# Designing a nanobody against a YiiM-like helical domain

The target is a YiiM-like 3-alpha helix domain-containing protein from Rhizobium: MTTLEELIDRTRLDLADESLGVRRSWEDMFRYTLKHYPKETPLDDFDVKLLEARFRASNMNPPVVDGYAKRWRDLLQRSTGV

The starting binder is a nanobody (VHH), numbered sequentially along its chain: QVQLVESGGGSVQAGGSLRLSCAASGYTVSKYNTAWFRQAPGKGDERVAVINPLFNRTNYADSVKGRFTISQDNAKNTVYLQMNSLKPEDTALYYCASPKSLVRPSGYDNWGQGTQVTVSS

The site includes the target's helical residues R10, L13, D14, L15, W26, L43, L75 and R78 to T80, plus T2, E18, G81 and V82 in loops. All structures and effects on binding here are computational predictions, not measurements. Each mutant is compared with the parent, the best design so far.

## CDR3 and its neighbouring loops

Binder P105 in CDR3 only grazes target R78. What does P105→N do?

Result: The substitution is predicted to be beneficial, and this mutant becomes the parent. N105 also just brushes R78, so contacts do not explain the gain; removing proline may let the loop relax.

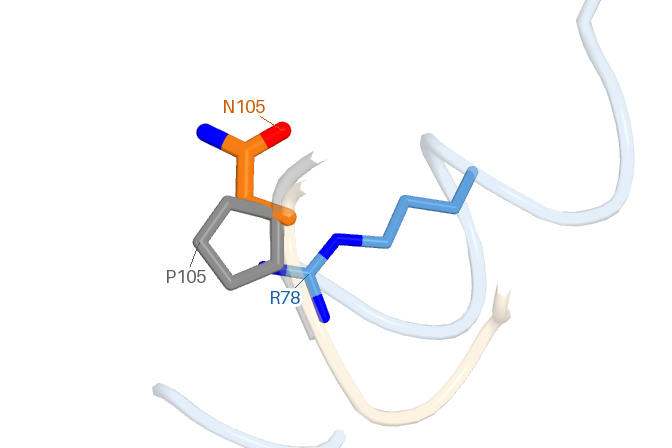
P105→N beside target R78, with the old side chain gray, the new one orange and target residues blue. These views use one predicted model apiece and draw its polar contacts as dashes; some don't hold up in repeat predictions, and the text doesn't count them.

Binder Y32 in CDR1 rests on target R10 and L13, and V103 in CDR3 on target D14, L15, E18 and W26. How do Y32→H and V103→T fare together?

Result: Predicted binding is much weaker, with no reliable placement of the nanobody. Both substitutions make packing side chains more polar, and either could be responsible.

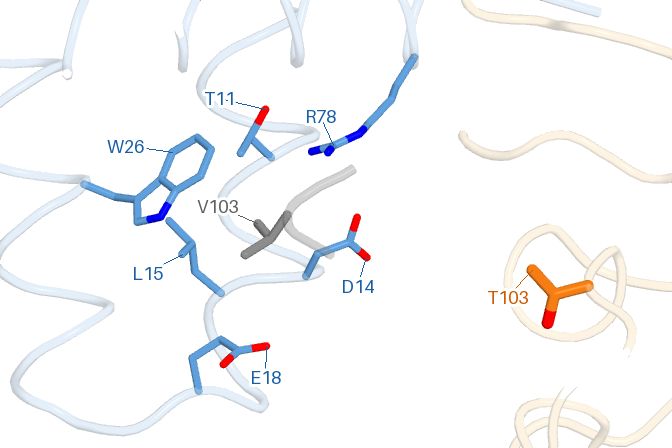
V103→T overlaid on the parent's pose, near target D14, L15, E18 and W26.

Binder L54 in CDR2 contacts target T2. L102 in CDR3 lies against target R10, L75, R78 and S79, its backbone hydrogen-bonding to D14 and R78. What follows from L54→V with L102→R?

Result: The mutant is a far poorer predicted binder, and its position is uncertain. A positive charge between two target arginines is a plausible cause, though the shorter valine may contribute.

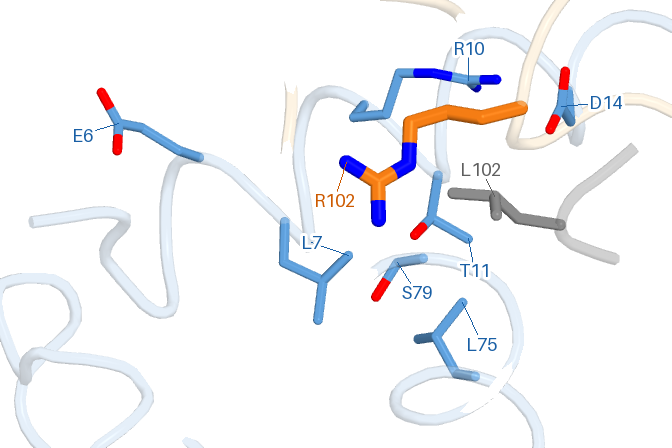
L102→R overlaid on the parent's pose, near target R10, D14, L75 and S79.

## The target's C-terminus and the E18 region

Binder V50, in CDR2, sits against target V82. What is the effect of V50→T?

Result: It is predicted to be strongly deleterious, leaving no dependable pose. Threonine is about valine's size, so its hydroxyl probably spoils a nonpolar contact.

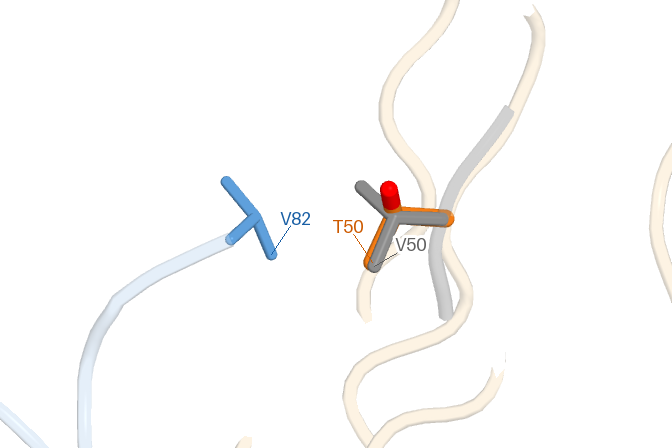
V50→T overlaid on the parent's pose, beside target V82.

Binder R57 in CDR2 hydrogen-bonds to the backbone of target T80, while R104 in CDR3 forms a salt bridge with target E18. What happens with R57→G and R104→Q?

Result: Predicted binding falls sharply, and the complex is poorly defined. Glycine has no side chain to reach T80 and glutamine has no charge to pair with E18; either loss might matter.

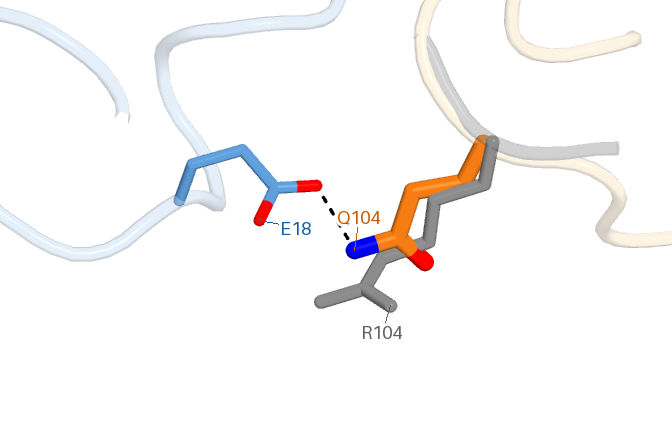
R104→Q beside target E18.

Binder V103 meets target D14, L15, E18 and W26. How does V103→W compare?

Result: This is a much poorer predicted binder, with no convincing docked arrangement. Tryptophan offers ample nonpolar surface but is probably too bulky for the space.

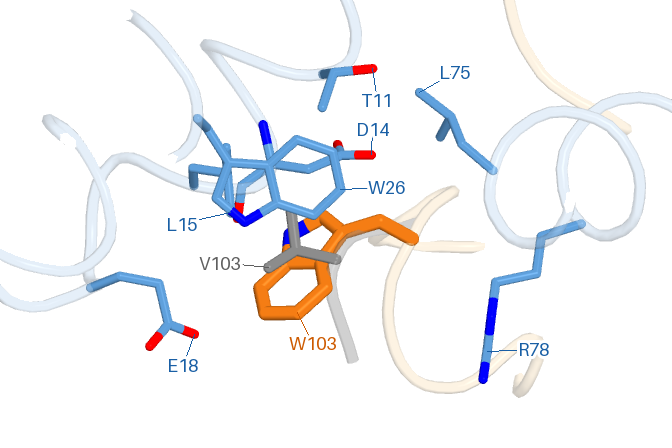
V103→W among target D14, L15, E18 and W26.

## R10 and the ends of the target chain

The backbone of binder K31, in CDR1, hydrogen-bonds to target R10. What does K31→E do?

Result: Predicted binding is far weaker, and no pose is trustworthy. Glutamate could keep a backbone bond and might even attract R10, so the contacts leave this unexplained.

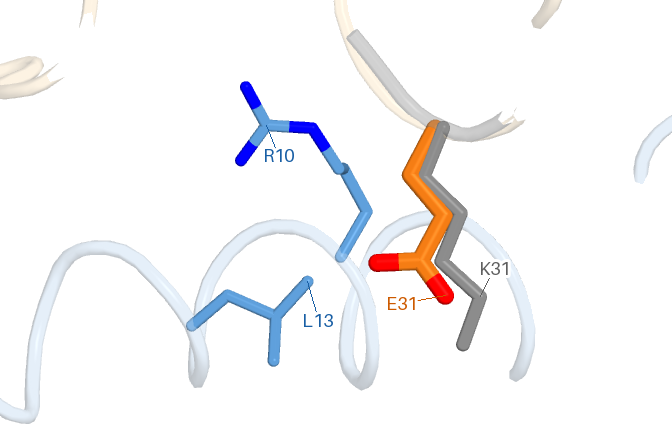
K31→E overlaid on the parent's pose, near target R10 and L13.

Binder L54 leans on target T2 and hydrogen-bonds to it through the backbone. What about L54→I?

Result: The swap is predicted to be highly deleterious. I54 only skims target T2 and R10, and the hydrogen bond is gone. Branching next to the backbone likely alters the fit, even at equal size.

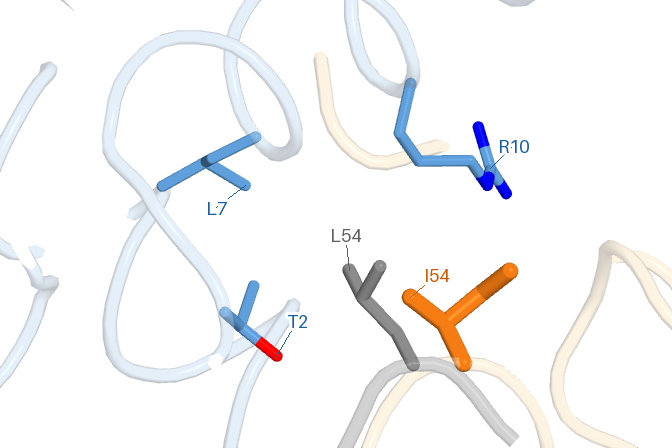
L54→I near target T2, L7 and R10.

Binder N52 in CDR2 hydrogen-bonds to the backbone of target S79 and G81. How does N52→T fare?

Result: The mutant is a much poorer predicted binder and cannot be placed with confidence. Threonine presumably lacks the reach and geometry of asparagine's amide.

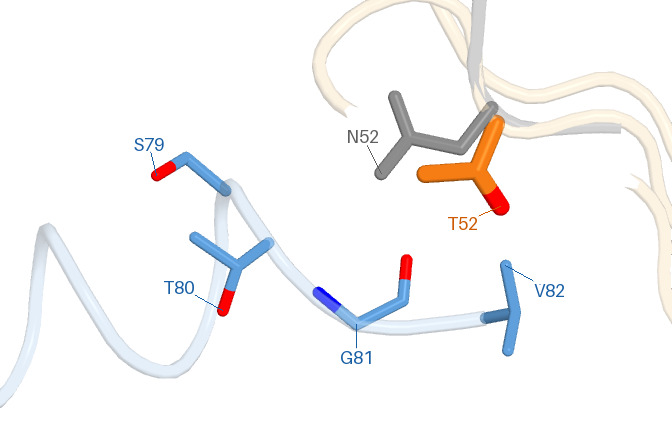
N52→T overlaid on the parent's pose, beside target S79 to V82.

Binder V50 touches target V82. What does V50→K bring?

Result: Predicted binding drops steeply, with no settled pose. Like threonine, lysine brings polarity to a contact that seems to favor a small hydrophobic group.

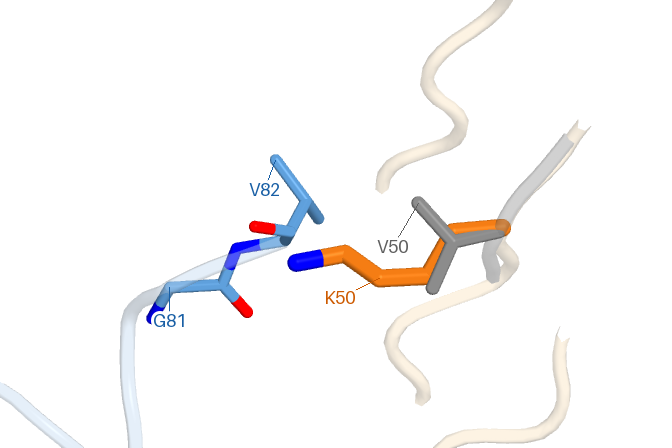
V50→K overlaid on the parent's pose, near target G81 and V82.

Binder K31 bonds to target R10 through its backbone, and K100 in CDR3 lightly touches target R10 and D14. What comes of K31→R with K100→Y?

Result: The pair is predicted to be strongly deleterious, and the binding mode is unresolved. Arginine preserves the charge at 31, while tyrosine removes one near D14, but neither effect is isolated.

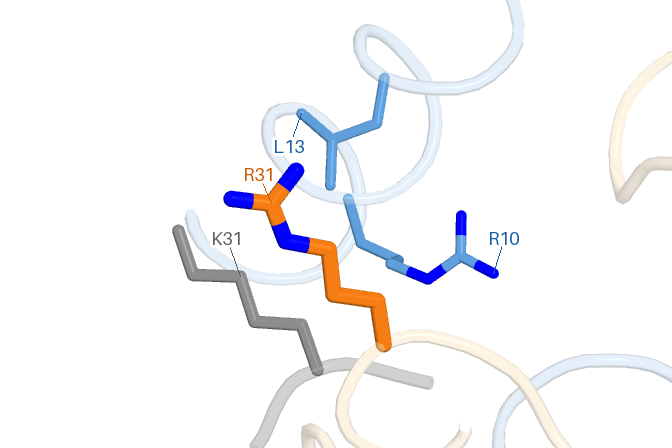
K31→R near target R10 and L13.

## The CDR3 and CDR2 faces

Binder V103 nestles against target D14, L15, E18 and W26, while N105 grazes target R78. What do V103→I and N105→E do together?

Result: Predicted binding is stronger, and this mutant becomes the parent. I103 keeps the same partners, and E105 still only brushes R78. An extra carbon may fill the space better, or glutamate may attract R78 from a distance; the credit cannot be divided.

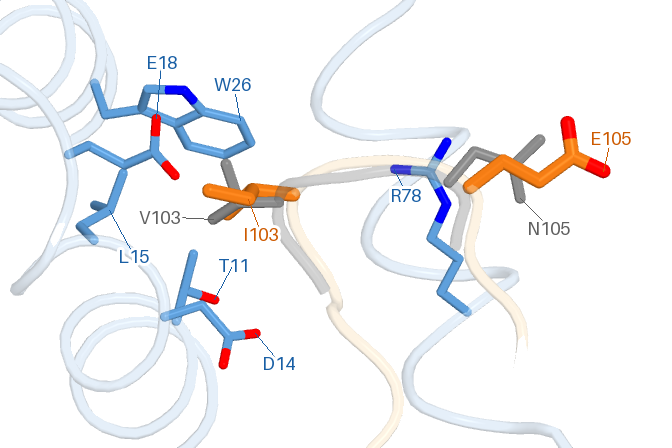
V103→I and N105→E with target D14, L15, E18, W26 and R78.

Binder V50 contacts target V82, and R104 pairs with target E18. What is the outcome of V50→W and R104→W?

Result: The mutant is a far poorer predicted binder, with no credible pose. Tryptophan may crowd V82 at one position and cannot form the salt bridge at the other.

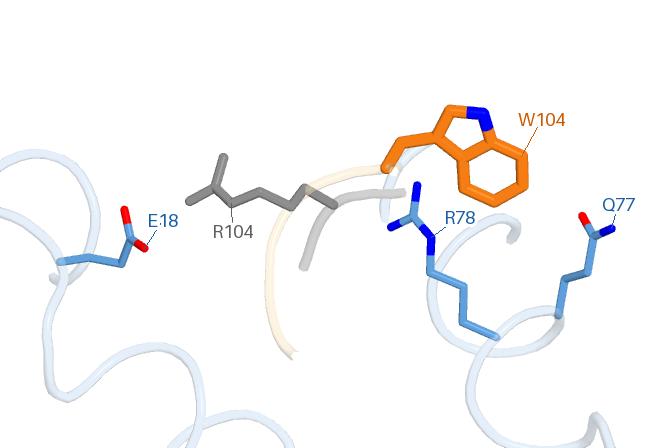
R104→W overlaid on the parent's pose, near target E18, Q77 and R78.

Binder N52 now hydrogen-bonds to the backbone of target S79, T80 and G81. L54 lies on target T2 and R10, with a backbone bond to T2. How do N52→F and L54→F fare?

Result: Predicted binding is much weaker. F52 rests on the same stretch without hydrogen bonds, and F54 spreads over target T2, E6, L7 and R10 but loses its bond. Binder N33 shifts its hydrogen bond from target G81 to R78, while binder Y32 and V50 lose target L13 and V82, respectively. The rings appear to displace the interface, with added packing failing to replace the polar bonds.

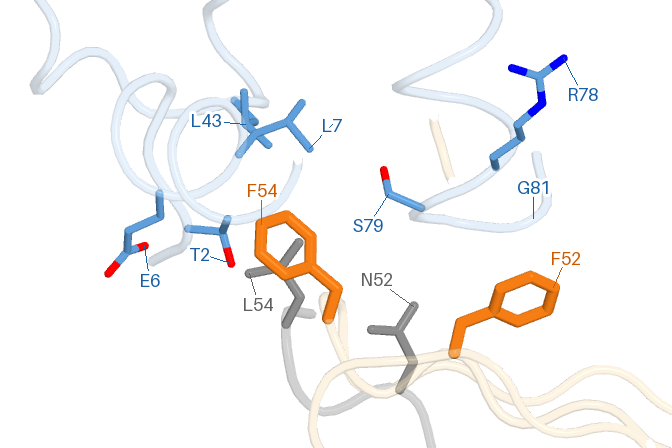
N52→F and L54→F near target T2, E6, L7, S79 and G81.

Binder S101 in CDR3 makes only faint contact with target D14 and R78. What does S101→I do?

Result: It is predicted to be severely deleterious, and the nanobody has no well-defined position. Such light contacts explain little, but a bulky branched residue may distort the loop beside L102.

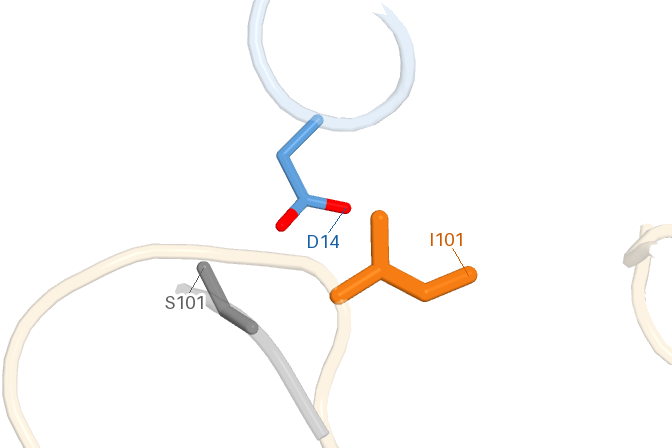
S101→I overlaid on the parent's pose, beside target D14.

Binder Y32 lies against target R10 and L13, and F55 in CDR2 covers target T2, L43, S79 and T80. What happens with Y32→R and F55→I?

Result: This is a poorer predicted binder. R32 puts a positive charge close to R10, and I55 retains only T80. Binder L54 gains target S79 but loses R10, and binder R57 loses its bond to T80. Repulsion and reduced packing probably both contribute.

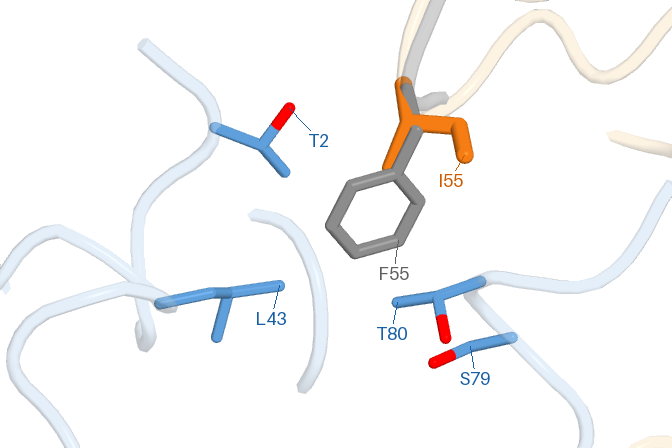
F55→I near target T2, L43, S79 and T80.

## What the target wants

The best design carries V103→I and P105→E, the latter reached by way of asparagine. It is a much better predicted binder than the start, with a moderately confident interface: QVQLVESGGGSVQAGGSLRLSCAASGYTVSKYNTAWFRQAPGKGDERVAVINPLFNRTNYADSVKGRFTISQDNAKNTVYLQMNSLKPEDTALYYCASPKSLIRESGYDNWGQGTQVTVSS

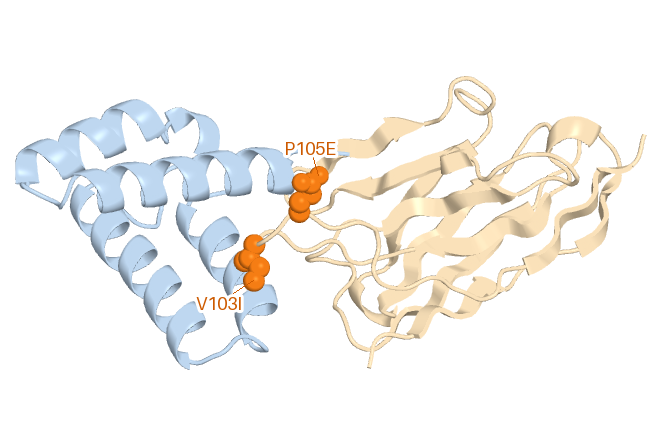
The final complex, with the target pale blue, the binder pale orange and side chains that differ from the start as orange spheres.

In CDR3, the predictions favor medium-sized aliphatic residues: L102 against target L75 and I103 against target L15 and W26. They also favor a small S101, a positive R104 facing target E18, and asparagine or glutamate over proline at 105.

In CDR2, they favor a small nonpolar V50 on target V82, the N52 amide bonding to the target backbone from S79 to G81, and leucine at 54 beside target T2. Aromatic F55 reaches target L43, and R57 bonds to target T80. In CDR1, K31 and Y32 hold target R10 and L13. The evidence for binder positions 32, 55, 57, 102, 103 with isoleucine, and 104 comes only from paired substitutions, so it is less certain.

The predictions argue against polar residues at 50, tryptophan at 103, glutamate at 31, added positive charge near target R10, and isoleucine at 54 or 101. Even conservative swaps can carry a large predicted cost at this site.